Interviewer: The target is the DUF5753 domain-containing protein from Saccharopolyspora.

Target sequence: MPGLLQAADYARAVFRIQAELLQAPDSDIEASVRVRLQRQQVLYQGKEIELIVSQHALQHPVAPPDAMLGQLDRLVSAVDIPGLRFGVLPAFRRLPNITMNGFTMFDDLVQVEHVSAELTIDDPEQVAIYHRLMDRLWLVACEGDEARAILHQLAAEYRHQTEG

Starting minibinder: SGERLYRVEARYRSETVDPGEKLKEVRAIVERHGAVVRAVVAKTGLLEVLIEVLLASRDVDIGAVVSDLEADPDVQEVVATELPN

The two are predicted to dock like this:
């Protein structure tokens, strides 16, 4: 799940998991959340940003249901952010390529999610490869109302869990 | 042949720097000293940004590159390592 669109409670859960994985019990989770939220200012700086999330990644809870609901609400709001092209890869749609890691593109950069870190890459040859992949993903991604429909369906599933 | 390879590692607190902007700044410093950037990546961890550069040059003053990087008030550490060629 790309950090640029993470809600605070979702990011906190992710950082706690990551701190345990990296055996870093002294890490300051609240500072990490604060830094992640501060970096989201790029969404409002007039940049053209491309961001696609997979439906199946949102179906795997990494946080309690209420935090997952807050995260889904954040993604619904993201559909309307000016300068952001946001999409959802629907479950069971045939993909044009294998995608192992989430990534975000803006300016002449790609940011790629890896196990122990987020990688920022500006190499023109590598960026061009990610651009071609993103263009192919846009052929099958859901945007606008179709993306909202997927997100609302996922939210209904998580809401059912909190009502039980 | 006379071309030398270095790995330069610059570490920053993630709360004070943007990894994309800092990556571009580090690349510019290296290139200003006449070296060729063979690879560069920013690695953003929990509270740290690491900029890792592989550079090549016949005559780079690696000490001057390190000094320019260390002049950044946000830097925590700069390490340059010469690599086998």
């Amino acid at each position: 799940m790309p950090g640029l669109l993470q809600a605070a409670d979702y990011a906190r859960a992710v950082f706690r998991i990551q701190a345990e994985l990296l055996q870093a019990p002294d890490s300051d989770i609240e500072a990490s959340v604060r830094v992640r939220l501060q970096r989201q200012q790029v969404l409002y700086q007039g940049k053209e940003i491309e961001l696609i999330v997979s439906q199946h990644a949102l179906q795997h809870p990494v946080a309690p249901p209420d935090a997952m609901l807050g995260q889904l609400d954040r993604l619904v709001s993201a559909v309307d952010i000016p300068g952001l092209r946001f999409g959802v890869l629907p479950a069971f749609r045939r993909l044009p390529n294998i995608t192992m890691n989430g990534f975000t593109m803006f300016d002449d950069l790609v940011q790629v999610e890896h196990v122990s870190a987020e990688l920022t890459i500006d190499d023109p040859e590598q960026v061009a490869i990610y651009h071609r992949l993103m263009d192919r993903l846009w052929l099958v991604a859901c945007e606008g109302d179709e993306a909202r429909a997927i997100l609302h369906q996922l939210a209904a599933e998580y809401r059912h869990q909190t009502e039980g | 042949s006379g071309e030398r390879l270095y790995r330069v590692e610059a570490r920053y607190r993630s709360e004070t720097v943007d990894p994309g902007e800092k990556l571009k700044e580090v690349r510019a410093i290296v290139e200003r000293h006449g070296a060729v950037v063979r690879a560069v990546v920013a690695k953003t961890g929990l509270l740290e940004v690491l900029i890792e550069v592989l550079l090549a040059s016949r005559d780079v003053d690696i000490g001057a590159v390190v000094s320019d990087l260390e002049a950044d008030p946000d830097v925590q550490e700069v390490v340059a390592t010469e690599l086998p060629n």

Designer: All structures and binding effects here are computational predictions, with no experimental measurement behind them.

Interviewer: Assume the first step introduces three binder mutations: P to E at position 19, K to W at 43 and T to V at 44. Is binding predicted to drop?

Designer: Yes, it's predicted to drop. Originally, binder P19 grazes target R39, Q111 and T120, K43 rests against target L119, and T44 forms a backbone hydrogen bond with target E118. The variant has no reliable docked position, and the three changes can't be separated.

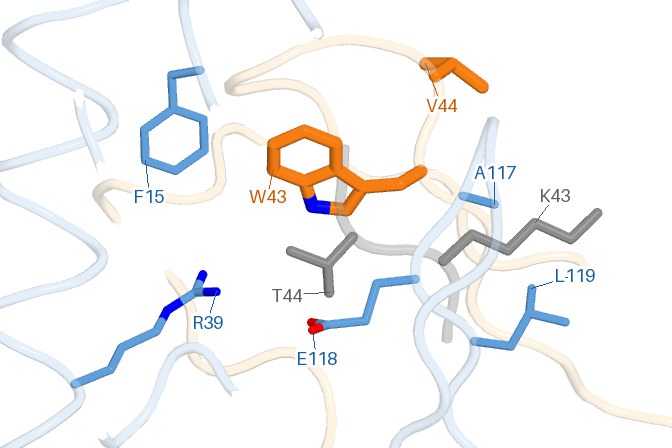
K to W at 43 and T to V at 44 near target E118 and L119, with old side chains gray, new ones orange and target residues blue. Only one of the repeated predictions is pictured each time, with dashes for its possible hydrogen bonds; only those that persist from model to model count as bonds in the text.

Interviewer: What's the expected outcome of S to P at position 14, K to T at 43 and V to A at 53?

Designer: Likely impaired relative to the running best, again without a dependable bound structure. Binder S14 had a backbone hydrogen bond to target R39, while V53 had no lasting contact. Proline might distort that loop, or threonine might cover target L119 less well than lysine.

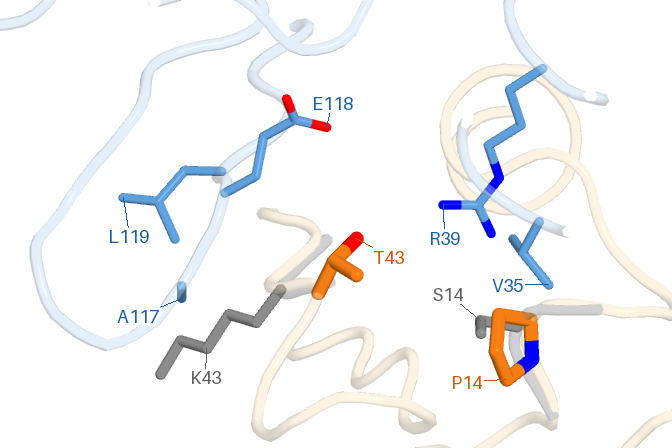
K to T at 43 and S to P at 14, with target V35, R39 and L119.

Interviewer: Would A to K at position 42 make a stronger or weaker binder?

Designer: Weaker, by prediction. Binder A42 pairs backbone to backbone with target T120, joining a strand from each protein. With lysine, no convincing complex emerges, so a long, charged side chain may not fit there.

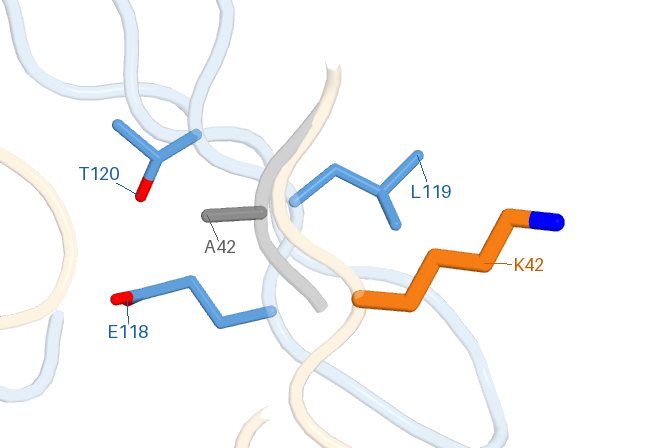
A to K at 42, laid onto the earlier design's pose, with target E118, L119 and T120.

Interviewer: What does R to Y at position 27 do to affinity?

Designer: It's predicted to reduce it. R27, on the binder's first helix, forms a salt bridge with target D122. Tyrosine keeps no stable contact, which suggests the positive charge matters.

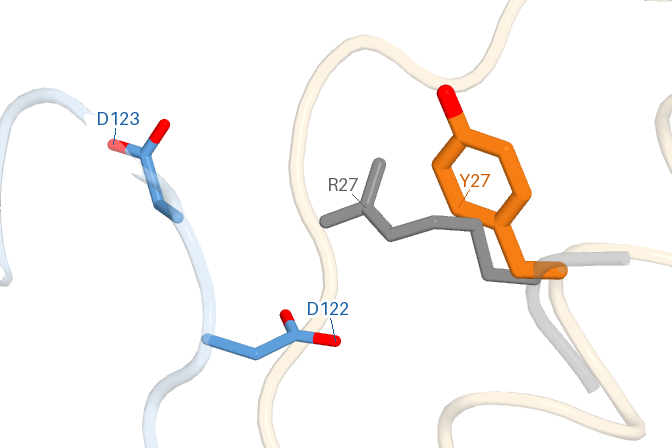
R to Y at 27, with target D122 and D123.

Interviewer: Suppose we introduce G to I at position 45. Is binding predicted to drop?

Designer: No, it's predicted to rise, and this becomes the running best. Glycine, on the binder's pairing strand, only brushes target S116 and A117, whereas isoleucine packs against A117. Binder P19 also settles against target R39, and binder L47 against target D28. Isoleucine probably adds buried nonpolar surface and steadies the strand.

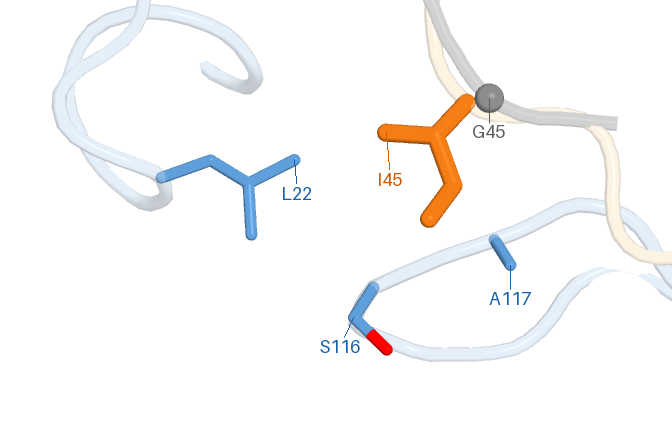
G to I at 45, with target L22, S116 and A117.

Interviewer: How is P to E at position 19, by itself, expected to compare with the running best?

Designer: Binding is likely impaired. The proline, in the binder's first helix, lies against target R39. Glutamate forms a salt bridge with that arginine, and binder K24 gains one with target D108. But the glutamate also sits close to target E118, and repulsion or the loss of proline's rigidity may outweigh those gains.

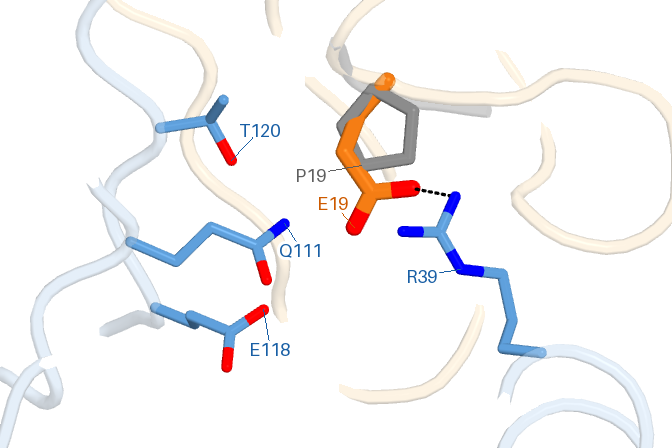
P to E at 19, with target R39, Q111, E118 and T120.

Interviewer: Take V to F at position 17, R to N at 27 and L to Y at 47. Stronger or weaker?

Designer: Predicted to be weaker. Binder F17 keeps valine's backbone bond to target R39. Y47 hydrogen-bonds to target D28 and trades leucine's contact with S32 for V35, but N27 gives up the salt bridge to target D122. Elsewhere, binder S14 loses target R39, L46 loses target A19, and K24 swaps packing on target L109 for a salt bridge with D108. Losing R27 is a plausible cause, though it isn't isolated here.

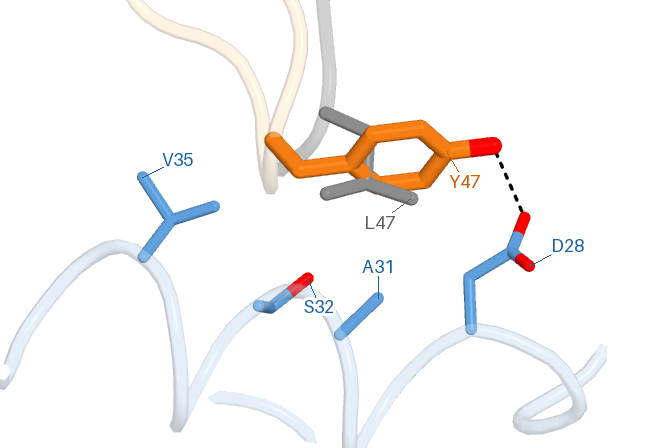
L to Y at 47, with target D28, A31, S32 and V35.

Interviewer: What happens to affinity with A to L at position 42?

Designer: The prediction is a large fall. Alanine's backbone bond to target T120 gives way to a complex that can't be placed with confidence. Since both leucine and lysine do badly, I infer that size is the problem.

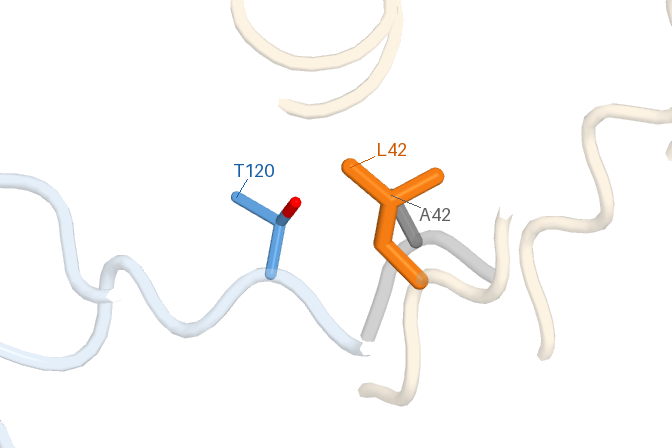
A to L at 42, with target T120.

Interviewer: Assume T to V at position 44 comes alone. Does predicted binding drop?

Designer: Yes, sharply. Binder T44 pairs with the backbone of target E118, and the valine variant finds no trustworthy docking. The two side chains are similar in shape, so the missing hydroxyl is the suspect, although the backbone contact doesn't explain why.

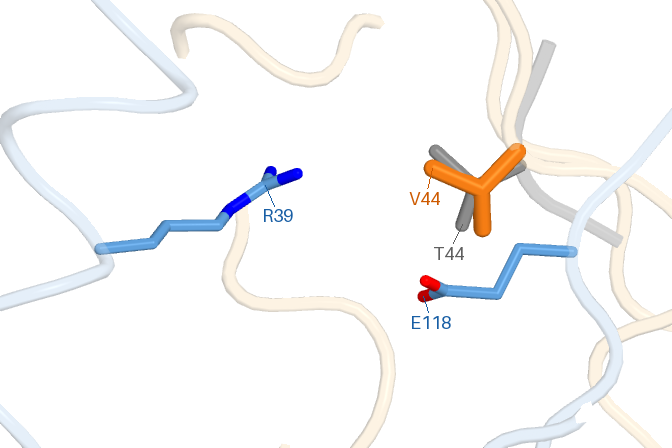
T to V at 44, with target R39 and E118.

Interviewer: Give me the expected result of P to F at position 19, L to F at 23 and R to A at 27.

Designer: Likely worse binding than the running best. Binder position 19 moves from target R39 to T120, and F23 adds target L109 to leucine's contacts with T120 and D122. However, binder K24 loses target L109, and A27 can't bridge to target D122. The aromatic packing apparently doesn't compensate, though no single mutation can be blamed.

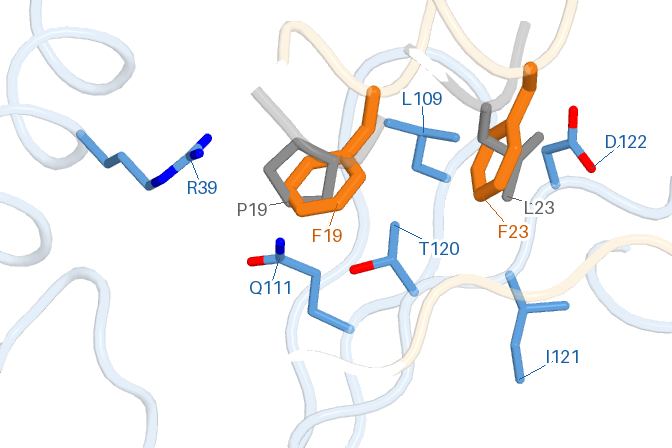
L to F at 23 and P to F at 19, with target R39, L109, T120 and D122.

Interviewer: With S to M at position 14, V to K at 17 and L to F at 23, is the binder stronger or weaker?

Designer: Much weaker, as modelled. Binder positions 14 and 17 both lose their backbone bonds to target R39, and E15 leaves target V35. F23 again reaches target L109, and binder R13, I45 and L46 gain contacts at target D28 or L22. Releasing the loop from R39 may be the main cost, but the mutations come together.

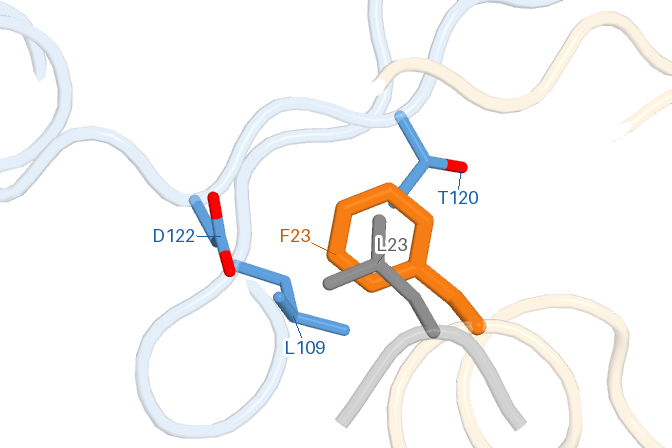
L to F at 23, with target L109, T120 and D122.

Interviewer: What do L to V at position 23, A to E at 39 and Q to E at 76 do to affinity?

Designer: They raise predicted affinity, and all three carry forward into the running best. Binder V23 still touches target D122 but no longer T120. Binder positions 39 and 76 have no persistent target contact before or after. The contacts don't explain the gain, and no one mutation can take the credit.

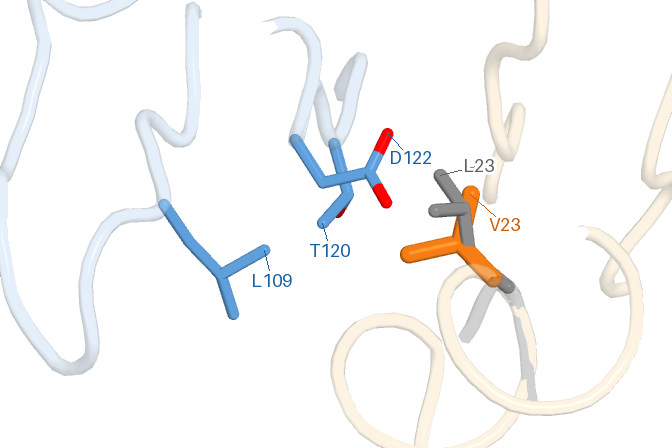
L to V at 23, with target L109, T120 and D122.

Interviewer: Assume T to S at position 44. Is binding predicted to drop?

Designer: No, it's predicted to stay about level, so threonine remains. Serine preserves the backbone bond to target E118. Set beside valine, this suggests the hydroxyl matters more than the methyl group.

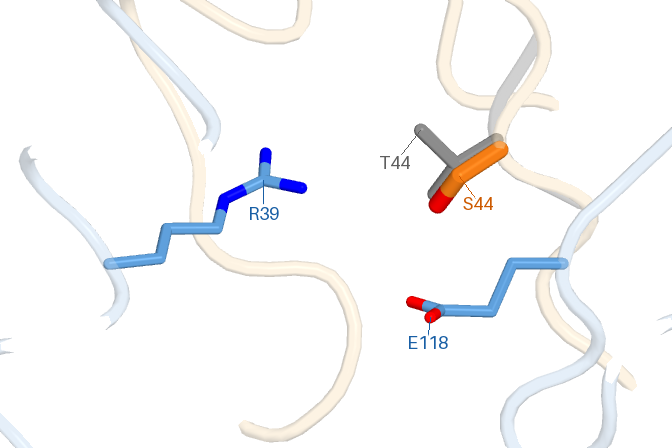
T to S at 44, with target R39 and E118.

Interviewer: What's the expected outcome of V to S at position 40?

Designer: Likely improved binding, and it joins the running best. Valine, on the binder's pairing strand, hardly reaches target D122, while serine hydrogen-bonds to it. A small hydroxyl presumably suits that carboxylate better than a hydrocarbon does.

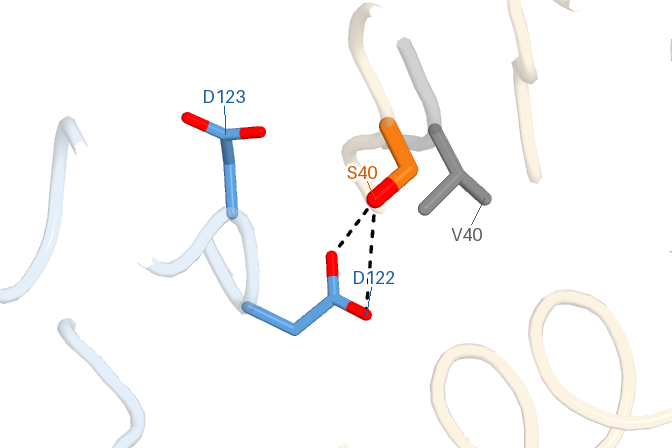
V to S at 40, with target D122 and D123.

Interviewer: Would D to K at position 74 give a stronger or weaker binder?

Designer: Neither; it's predicted to be comparable, and isn't kept. This binder loop position makes no regular contact with either charge, which probably explains the indifference.

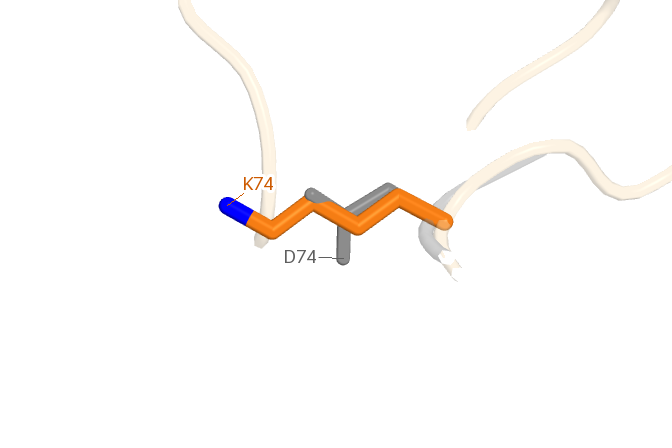
D to K at 74, with no target residue close enough to draw.

Interviewer: What does S to A at position 14 do to affinity?

Designer: It leaves predicted affinity about the same, so serine stays. The bond to target R39 comes from the binder's backbone, and alanine retains it.

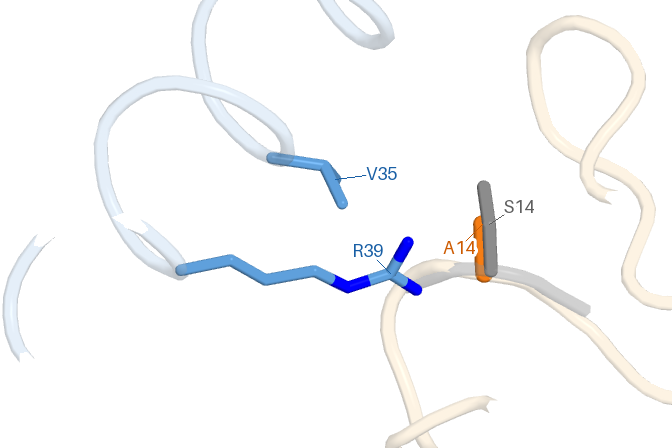
S to A at 14, with target V35 and R39.

Interviewer: Suppose Y to F at position 6, S to A at 14 and L to V at 69 come together. Does binding drop?

Designer: No, it's predicted to hold roughly steady, and none is adopted. Binder A14 again bonds to target R39. Positions 6 and 69, in the binder's first strand and second helix, engage the target in neither form.

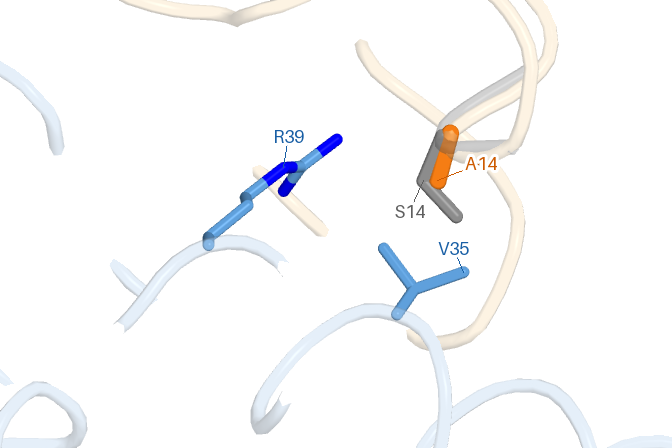
S to A at 14, with target V35 and R39.

Interviewer: How is A to S at position 56 expected to compare with the running best?

Designer: Likely comparable, so alanine stays. Neither residue, on the binder's third strand, holds a contact with the target.

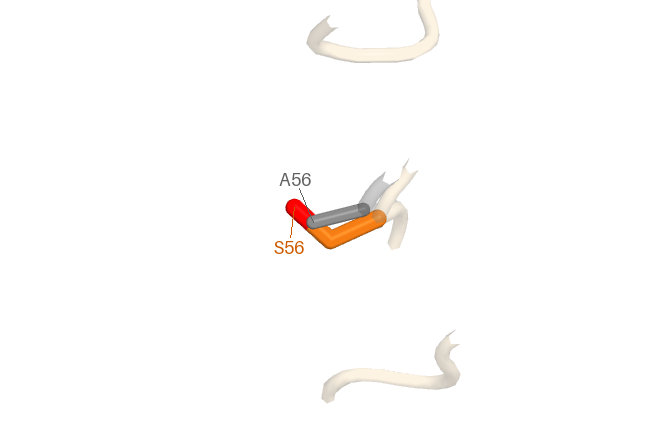
A to S at 56, with no target residue close enough to draw.

Interviewer: Which design comes out best overall?

Designer: The one with V23, E39, S40, I45 and E76. It's predicted to bind far better than the start, with a confidently modelled interface.

Final sequence: SGERLYRVEARYRSETVDPGEKVKEVRAIVERHGAVVRESVAKTILLEVLIEVLLASRDVDIGAVVSDLEADPDVEEVVATELPN

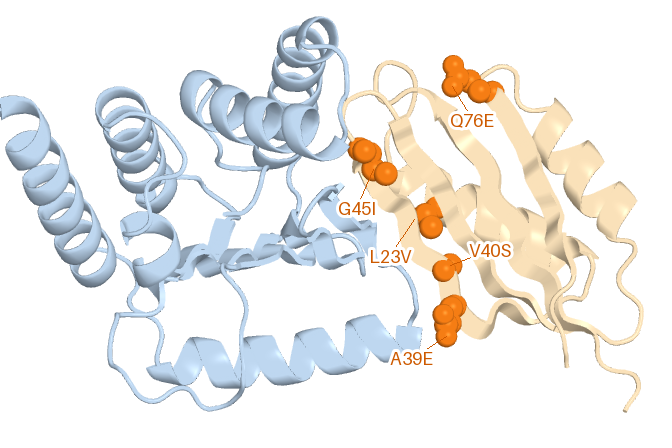
The final complex, with the target pale blue, the binder pale orange and side chains that differ from the start as orange spheres.

Interviewer: What does this target want from a binder?

Designer: The predictions favor a strand paired with target E118 and T120, carrying a small residue at binder position 42 and a hydroxyl at 44. Along it, binder V41 and K43 cover target L119, and a hydrophobic side chain at 45 covers target A117. In the following loop, L46 meets target F15 and A19, and L47 meets target D28, A31 and S32.

At the target's acidic D122 and D123, they favor arginine at binder position 27 and serine at 40, with V23 alongside. Target R39 is held by the backbone of binder positions 14 and 17 and by P19.

They disfavor bulk at binder position 42, valine at 44, glutamate at 19 near target E118, and removing the charge at 27. Added aromatics appear only in variants predicted to be weaker, though mostly alongside other mutations, so that warning is less certain.